# Study Problems at a Helical Interface: Building a Binder for an Acetyltransferase

## The site and the starting design

A binder for this site has to satisfy two kinds of surface at once. Greasy and aromatic side chains sit next to proline-rich loop, and charged groups of both signs lie within reach. A side chain that suits one patch can be wasted, or repelled, a single helical turn away.

The target is a GNAT family acetyltransferase from Actinomycetes, a family that transfers acetyl groups from acetyl-CoA. The binder is a minibinder of 75 residues. No binding was tested in a laboratory: the structures and the effects of every change are computed predictions.

Target sequence: MNGPYEDERTRAGAESDAGTDPGTERGARSRLEVCPPLGDAALNTLFAAAWPGHEPTDFGARLRHSLLWVAAFRGEELTGFVNVVGDGGVHAFVLDTTVHPSARRRGLGVRLVRRAADEARRAGARWLHVDYEPHLTGFYERCGFAPTAAGLRRLG

Starting binder sequence: EIEEFERTLKNAVEAFLKKAKESGGDVKKGLEWFEEYAKVKERYAKRWKDNPEEYARAKRAIEEAYEEFKRRVSQ

Structure prediction before any mutation:
């Protein structure tokens, strides 16, 4: 279990990918798609591989509320995912940055989040938010985020 | 950009048909799933809102994908 972020649905993201590769390497050939169709089986397989303690989730229900998402594929295999939510105003929020362990350390997490940020901007957002564990500061700075104070309150 | 959007919609028709078959062939549920996906694509298409020709093209692509899915999921 991780410290205060024990719910796998917290904003902490692609931990392994954040620590090693400064950018795209020649072998990082996952293709990105914006809002591709995604099934629960593929997403649950990805999340189970990436997050200890992941419980099967109805992603279809969750994605109905998204502003957009970006997925990464190697062939037909889902290797990465990031979700963006928003209320139609100028704020949007990054959730669930996830990279399959087999695709880590190749800059994929940065590619996912940067693409999501660009898509959110083009969709009208002016501020993009993310919450993450402190060890991911370097990763999200490479994605273009400036650190700021944030609050996280458990509701259950 | 818009060509990729159109391609992703074609792929979505196939993906949702497969999902519907794997979930017991429930036509009504398959239509609900595709309709929710189409709402997301409509929000995404607003990126072209200031270019009437591209916006119309994106909206047509969504409508065409929905009609194709509806036809094929119902046989």
């Amino acid at each position: 279990m991780n410290g205060p972020y024990e719910d796998e649905r917290t904003r902490a993201g692609a931990e392994s990918d954040a620590g090693t590769d400064p950018g795209t390497e020649r072998g990082a050939r996952s293709r990105l798609e914006v809002c591709p169709p995604l099934g629960d089986a593929a997403l649950n397989t990805l999340f189970a591989a990436a997050w200890p303690g992941h419980e099967p989730t109805d992603f279809g229900a969750r994605l109905r509320h998204s502003l957009l998402w970006v997925a990464a594929f190697r062939g037909e295999e889902l290797t990465g995912f990031v979700n963006v939510v928003g209320d139609g105003g100028v704020h949007a929020f990054v959730l669930d940055t996830t990279v399959h362990p087999s695709a880590r350390r190749r800059g994929l997490g940065v590619r996912l989040v940067r693409r999501a940020a660009d898509e959110a901007r083009r969709a009208g957002a002016r501020w993009l938010h993310v919450d993450y564990e402190p060890h991911l500061t370097g990763f999200y700075e490479r994605c273009g985020f400036a650190p700021t104070a944030a609050g996280l309150r458990r509701l259950g | 950009e818009i060509e990729e959007f159109e391609r992703t919609l074609k792929n979505a028709v196939e993906a949702f048909l497969k999902k519907a078959k794997e979930s017991g062939g429930d036509v009504k549920k398959g239509l609900e799933w595709f309709e929710e996906y189409a709402k997301v694509k409509e929000r995404y298409a607003k990126r072209w809102k200031d270019n009437p020709e591209e916006y119309a093209r994106a909206k047509r692509a969504i409508e065409e994908a929905y009609e194709e899915f509806k036809r094929r999921v119902s046989q």

On the target, Val34, Leu63, Leu67, Leu68 and Trp69 supply apolar surface, and Cys35, Pro36 and Pro37 form a loop beside them. Arg64, His65 and Arg122 can carry positive charge, while Glu119 is acidic. The starting design is the first reference. Its modelled placement on the target is not reliable, so none of its side chains can yet be assigned a contact.

## Helix one, helix two and the loop beyond

Problem 1: The first trial combines E4L/Y37R/V40M. Glu4 is in the binder's first helix; Tyr37 and Val40 are in its second. None has a dependable contact in the reference. What should follow from losing an acid and an aromatic ring together?

Solution: The combination is predicted to be deleterious, and the reference stays. The new side chains have no dependable contacts either, so the model does not explain the drop or say which replacement causes it.

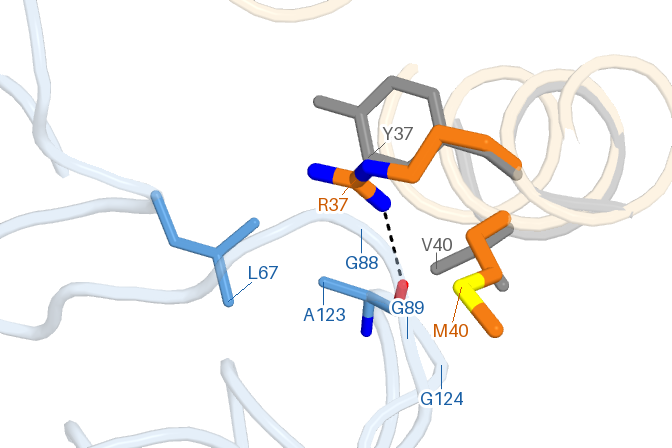
Close-up of Y37R and V40M, with the old side chains gray, the new ones orange and the target's residues, including Leu67, Gly88 and Ala123, blue. Here and below, any dashes link polar atoms that lie close in one sampled model; the text goes by what most predictions agree on, which may be fewer bonds.

Problem 2: E4V/A12K/R47V changes two positions in helix one and one in helix two. Again, the old residues have no contacts that can be trusted. Is moving a positive charge from position 47 to position 12 harmless?

Solution: This variant ranks lower in the predictions, and the reference is kept. Its placement is also unreliable, and with three replacements made together, no single one can be blamed.

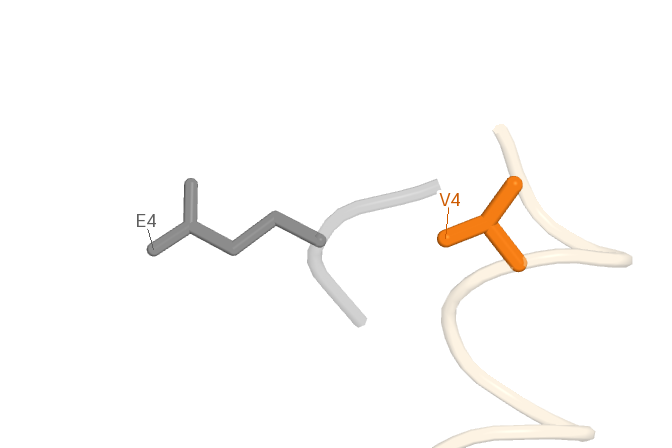
Close-up of E4V, where no target residue is close enough to be drawn.

Problem 3: E4H/Y37Q/N51D alters helix one, helix two and the loop after it. The starting contacts remain undefined. Can glutamine, polar but not aromatic, stand in for Tyr37?

Solution: The trial is predicted to be damaging, so the reference does not change. No contacts emerge to account for it, and the share owed to Gln37 stays unknown.

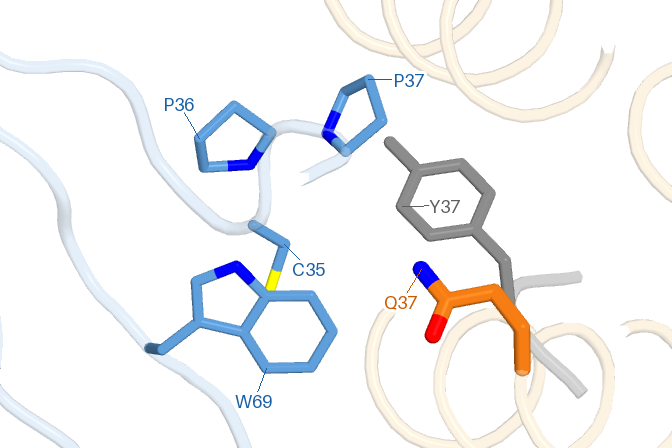
Close-up of Y37Q near target residues Cys35, Pro36, Pro37 and Trp69.

## The middle of helix two

Problem 4: E36N is a single replacement in helix two. It swaps an acid for a neutral polar side chain of smaller size. Glu36 has no dependable contact beforehand. Does its charge matter?

Solution: The replacement is predicted to be neutral, and the reference carries on unchanged. Neither side chain has a reliable contact, but the charge at position 36 seems to count for little in this design.

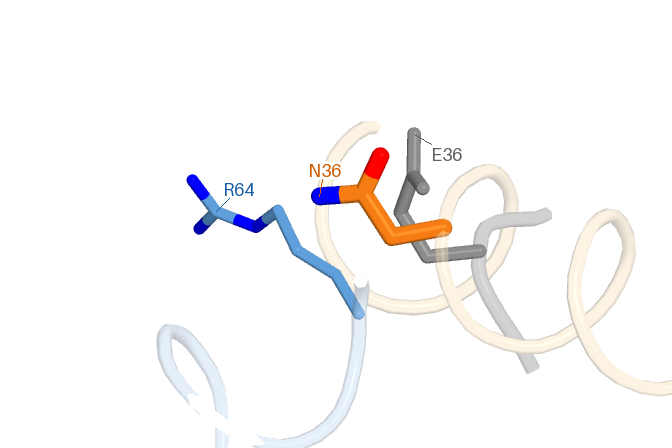
Close-up of E36N near target residue Arg64.

Problem 5: K41E reverses a charge further along the same helix. Lys41 has no contact that can be relied on. Does the sign of the charge matter here?

Solution: K41E ranks lower by prediction, and Lys41 stays in the reference. An acid seems unwelcome at this position, though no modelled contact shows why.

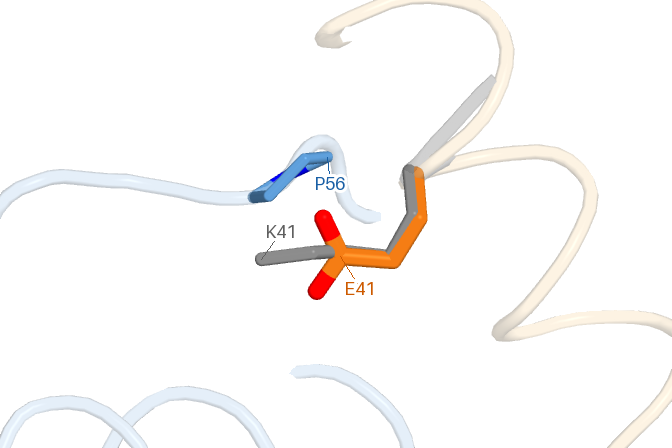
Close-up of K41E near target residue Pro56.

Problem 6: E36W/Y37Q/K41R puts a large aromatic at 36, removes the one at 37 and keeps a positive charge at 41. The old contacts are undefined. Does shifting the ring by one residue preserve its value?

Solution: The set is predicted to be deleterious and is not adopted. Neighboring helix positions point in different directions, so a ring at 36 probably cannot replace one at 37, but the three effects are not separated.

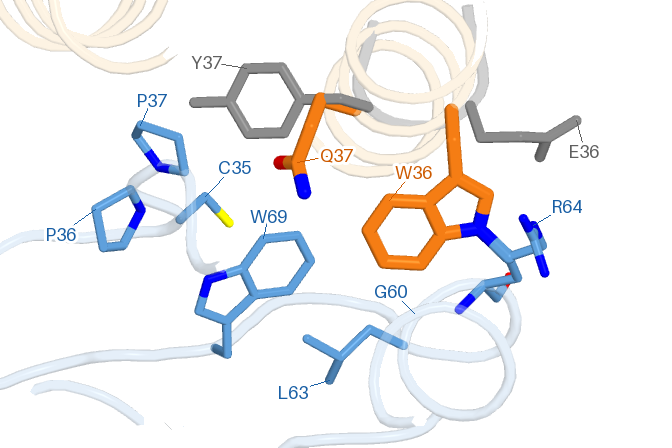
Close-up of E36W and Y37Q near target residues including Cys35, Pro37, Leu63, Arg64 and Trp69.

Problem 7: Y37F removes only a hydroxyl group. Tyr37 still has no dependable contact in the reference. Is the ring enough?

Solution: Even this small change is predicted to be damaging, and Tyr37 is retained. Because the ring survives, the lost hydroxyl is the likely cause, perhaps through a missing hydrogen bond.

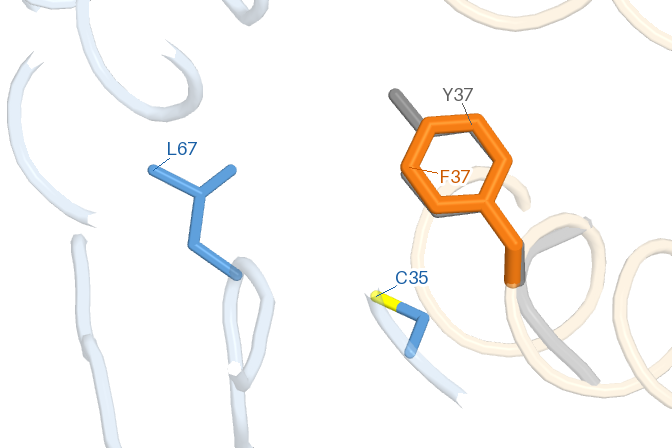
Close-up of Y37F near target residues Cys35 and Leu67.

## Back and forth between the helices

Problem 8: E4Q keeps nearly the same size and shape in helix one but removes the negative charge. Glu4 has no reliable contact. Which matters more, shape or charge?

Solution: E4Q ranks lower in the predictions, and Glu4 remains. The charge is the likelier loss, although no modelled contact shows what it does.

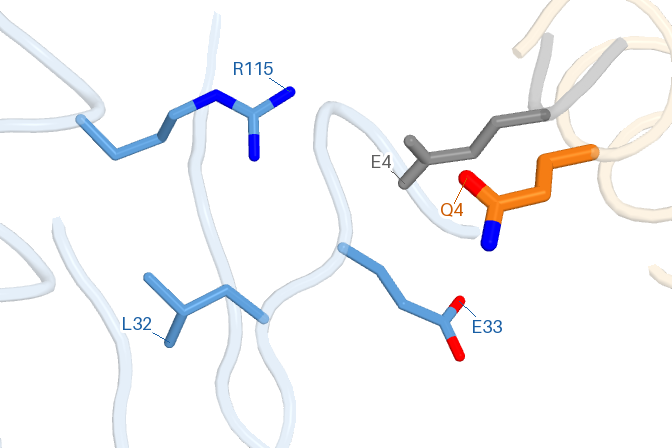
Close-up of E4Q near target residues Leu32, Glu33 and Arg115.

Problem 9: Y37I returns to helix two and offers a branched aliphatic side chain in place of tyrosine, whose contacts are still undefined. Can greasiness alone serve?

Solution: The answer is predicted to be no: the replacement is deleterious and the reference holds. Isoleucine has neither the ring nor the hydroxyl, which fits the result, though no reliable contact confirms it.

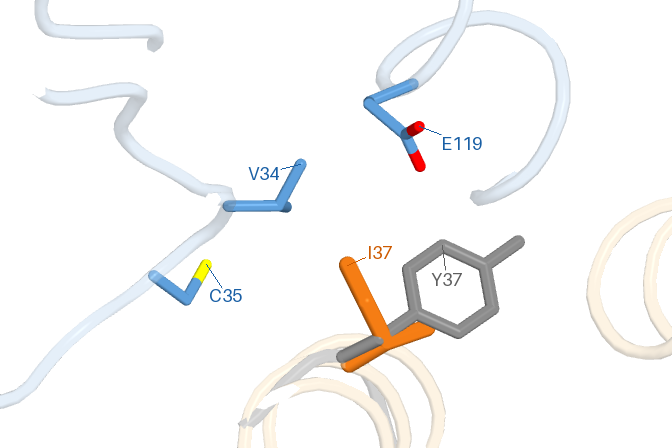
Close-up of Y37I near target residues Val34, Cys35 and Glu119.

Problem 10: F16W/Y44H/R47K looks conservative, with an aromatic ring kept at 16 and 44 and a positive charge at 47. Phe16 is in helix one, the others in helix two, all without dependable contacts. Are close relatives interchangeable?

Solution: Not according to the predictions, which rank this variant lower; the reference is unchanged. The model gives no contacts to explain it and cannot divide the loss among the three.

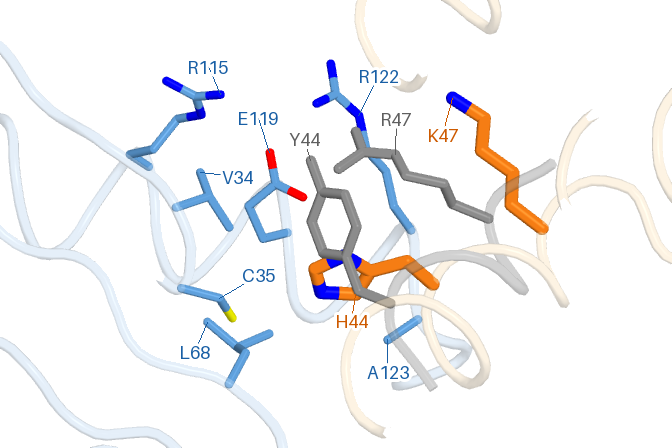
Close-up of Y44H and R47K near target residues including Val34, Leu68, Glu119 and Arg122.

## Position 36 and the arginine at 43

Problem 11: E36I, alone, replaces the acid with a branched apolar side chain. Glu36 has no contact that can be trusted. What might isoleucine find here?

Solution: E36I is predicted to be strongly beneficial and becomes the new reference. The binder now has a confident modelled placement, with Ile36 against the target's Gly60, Leu63, Arg64 and Trp69. An apolar side chain probably suits Leu63 and Trp69 better than a carboxylate does.

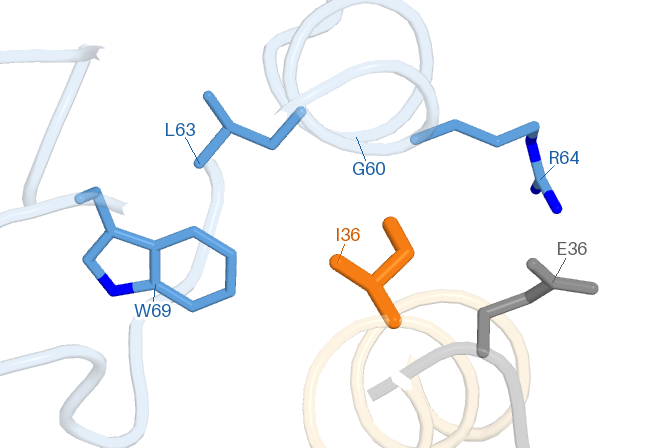
Close-up of E36I near target residues Gly60, Leu63, Arg64 and Trp69.

Problem 12: R43D is made on the Ile36 design. Arg43, in helix two, lies against the target's Leu67, and its side chain hydrogen-bonds to that residue's backbone. Can a short acid take over?

Solution: The replacement is predicted to be severely damaging, and Arg43 stays. The confident placement disappears, leaving no contacts for Asp43. The shorter side chain, with its charge reversed, probably cannot replace arginine's contact.

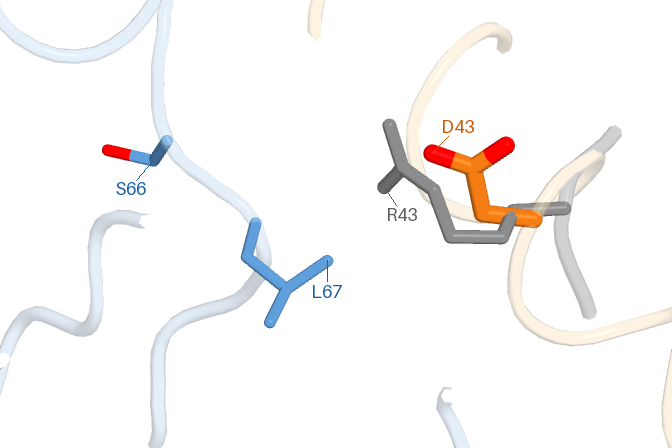
Close-up of R43D near target residues Ser66 and Leu67.

## The tryptophan and lysine contacts

Problem 13: K19R/W33R/R43L changes three contacting residues. Lys19, in helix one, meets Pro37 and Leu38. Trp33, in helix two, covers Leu38, Gly39, Asp40, Leu43, Phe59, Gly60 and Leu63 and hydrogen-bonds to Asp40. Arg43 keeps its contact with Leu67. What is the cost of changing all three?

Solution: A large one: the variant ranks far lower by prediction, and the reference is untouched. Its placement is no longer reliable. Losing the broad tryptophan surface may contribute, but this trial cannot isolate it.

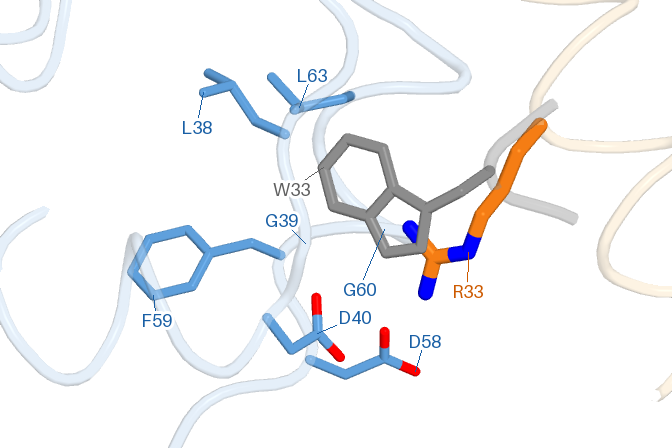
Close-up of W33R near target residues including Leu38, Asp40, Phe59 and Leu63.

Problem 14: W33I changes the tryptophan alone, with the same wide set of contacts at stake. Is a smaller apolar side chain sufficient?

Solution: W33I is predicted to be highly deleterious, so Trp33 remains. No dependable contacts survive for Ile33. It is smaller and cannot form the side-chain hydrogen bond to Asp40, which plausibly explains the loss.

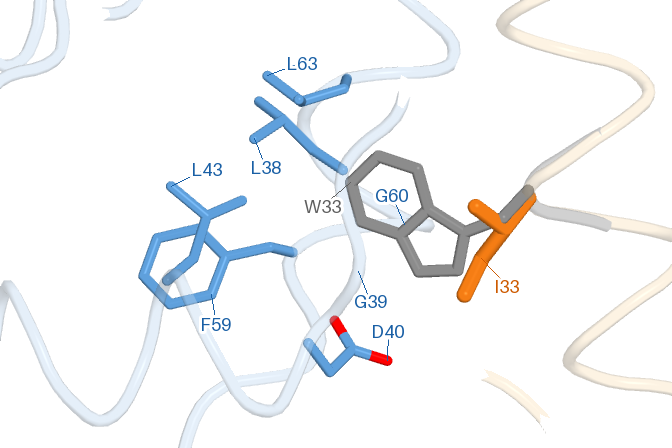
Close-up of W33I near target residues including Leu38, Asp40, Leu43, Phe59 and Leu63.

Problem 15: K29H sits near the start of helix two, where Lys29 forms salt bridges with the target's Asp40 and Asp58. Can histidine do the same work?

Solution: The replacement is predicted to be damaging, though less drastically than the last, and Lys29 is kept. His29 makes only slight contact with Gly39 and Asp40. Histidine is mostly uncharged near neutral pH, so it is probably a poor substitute for lysine between two acids. Elsewhere, Trp33 loses its contacts with Asp40 and Leu43.

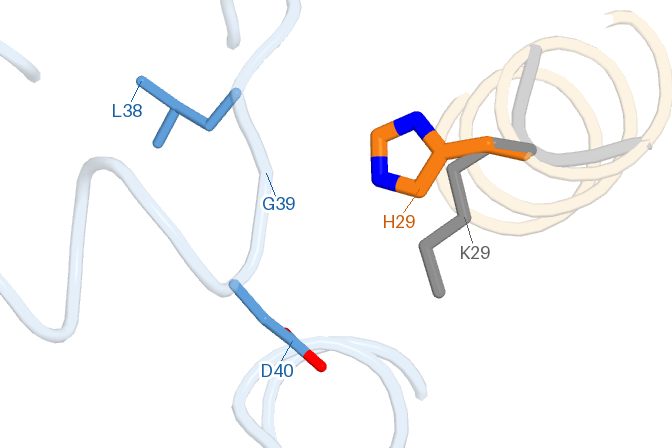
Close-up of K29H near target residues Leu38, Gly39 and Asp40.

## Where both helices meet the proline loop and Arg64

Problem 16: I36N/V40P/K41Q rewrites one stretch of helix two. Ile36 covers Gly60, Leu63, Arg64 and Trp69; Val40 meets Cys35 and Trp69; Lys41 only grazes Val34 and Cys35. Proline usually disfavors the interior of a helix. Can this set be accommodated?

Solution: It is predicted to be strongly advantageous, and all three replacements enter the reference. The binder shifts on the target. Asn36 contacts Gly60 and Arg64 and hydrogen-bonds to Arg64, Pro40 rests on Arg64 and Trp69, and Gln41 meets Cys35. Glu35 gains a salt bridge with Arg64 and Ala12 a contact with Pro37, while Lys18 loses its salt bridge with Glu76. More polar and charged partners for Arg64 may help, but the three effects are not separated.

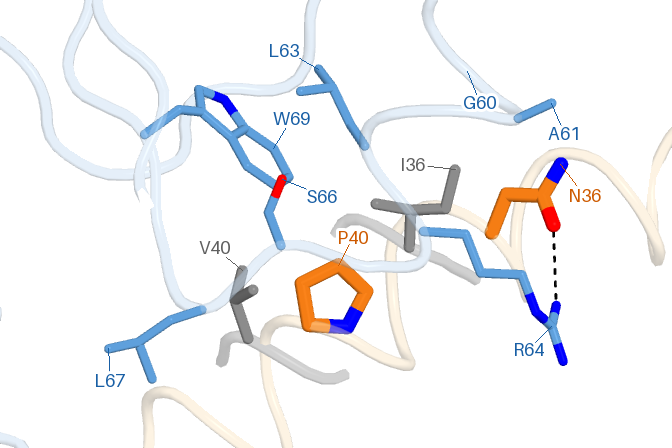
Close-up of I36N and V40P near target residues including Gly60, Leu63, Arg64, Leu67 and Trp69.

Problem 17: A12R/E35A/K39N is made on the shifted design. Ala12 sits against Pro37, Glu35 has its salt bridge with Arg64, and Lys39 also lies along Arg64. Which loss should weigh most?

Solution: The trial is predicted to be severely damaging, and the reference stands, but the weighting cannot be settled. The placement becomes unreliable. Alanine at 35 cannot pair with Arg64, a likely part of the loss.

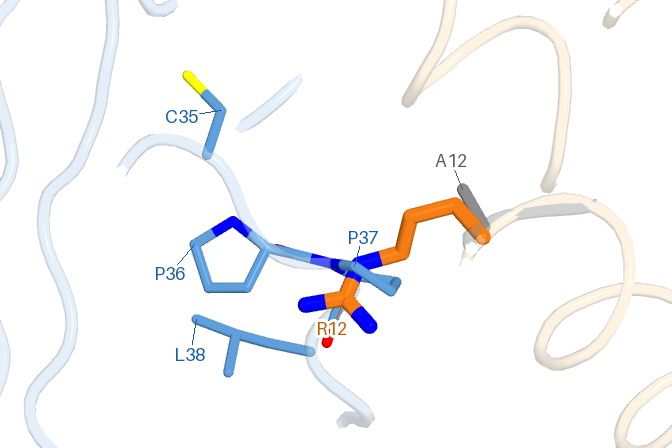
Close-up of A12R near target residues Cys35, Pro36, Pro37 and Leu38.

Problem 18: N11R/E35R/Y44V affects both helices. Asn11 has a marginal contact with Pro37, and Glu35 pairs with Arg64. Tyr44 lies against Val34, Cys35, Leu68 and Glu119 and hydrogen-bonds to Glu119. What does valine leave unfilled, and what does Arg35 now face?

Solution: The variant ranks far lower in the predictions and is not carried forward. No reliable contacts remain. Arg35 would bring positive charge toward Arg64, and Val44 lacks tyrosine's ring and hydroxyl; either could contribute.

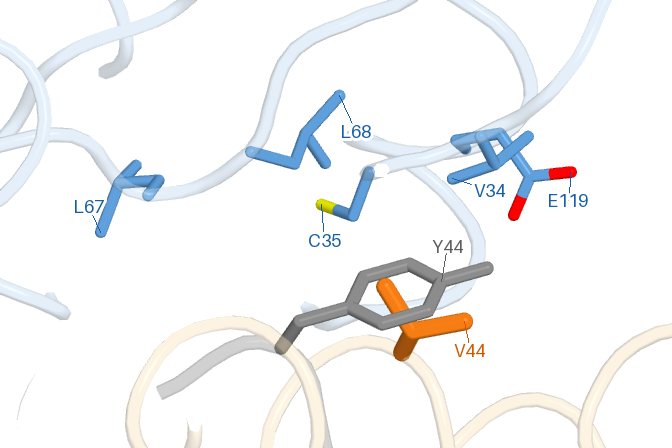
Close-up of Y44V near target residues Val34, Cys35, Leu67, Leu68 and Glu119.

The best design overall is therefore the one from trial 16, which differs from the start by E36N/V40P/K41Q and is predicted to be far better than it.

Final binder sequence: EIEEFERTLKNAVEAFLKKAKESGGDVKKGLEWFENYAKPQERYAKRWKDNPEEYARAKRAIEEAYEEFKRRVSQ

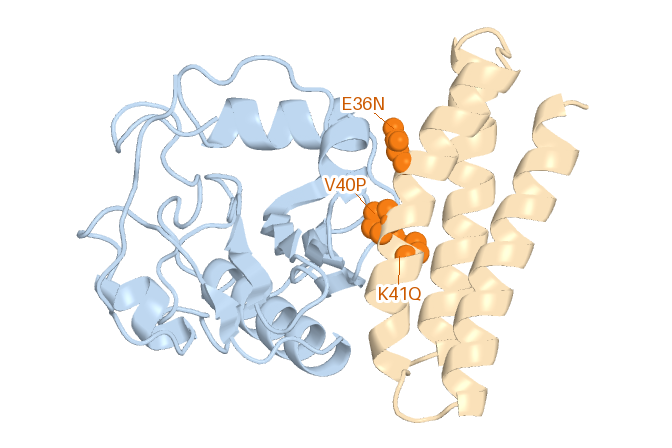
The whole final complex, with the target pale blue, the binder pale orange and the side chains that differ from the start shown as orange spheres.

## What this target wants from a binder

The predictions favor a second helix that carries most of the interface. Tyr37 is its most consistent demand: arginine, glutamine, phenylalanine and isoleucine all rank lower there, the last two as single replacements. In the final model it hydrogen-bonds to the backbone of Cys35 and contacts Pro37 and Trp69, so both ring and hydroxyl appear useful.

Around Arg64, the favored partners are an acid at 35 and a compact side chain at 36. Isoleucine at 36 helps on its own; asparagine is neutral in the starting design yet belongs to the best combination, so its value depends on its surroundings. Proline at 40 and glutamine at 41 are supported only within that combination, while glutamate at 41 is best avoided.

Position 43 favors a long, basic side chain: aspartate alone is severely damaging, and in the final model Arg43 reaches the backbone of Arg64 and Ser66. Tyr44 and Arg47 both engage Glu119, though their replacements were only seen in groups. Arg47 also lies near Arg122, a possible repulsion.

On helix one, small alanines at 12 and 15 fit against Pro37. Lysine or arginine at 12 appears only in losing groups, so bulk there is a caution rather than a proven fault. Glu4 is worth keeping, for reasons the contacts do not reveal.

Trp33 and Lys29 deserve care too. Their single replacements are predicted to be harmful in the earlier pose, but neither is among the main contacts of the final one, so their role after the shift is uncertain. Above all, the predictions advise against removing the charge partner of Arg64, placing an acid at 43 or trimming Tyr37.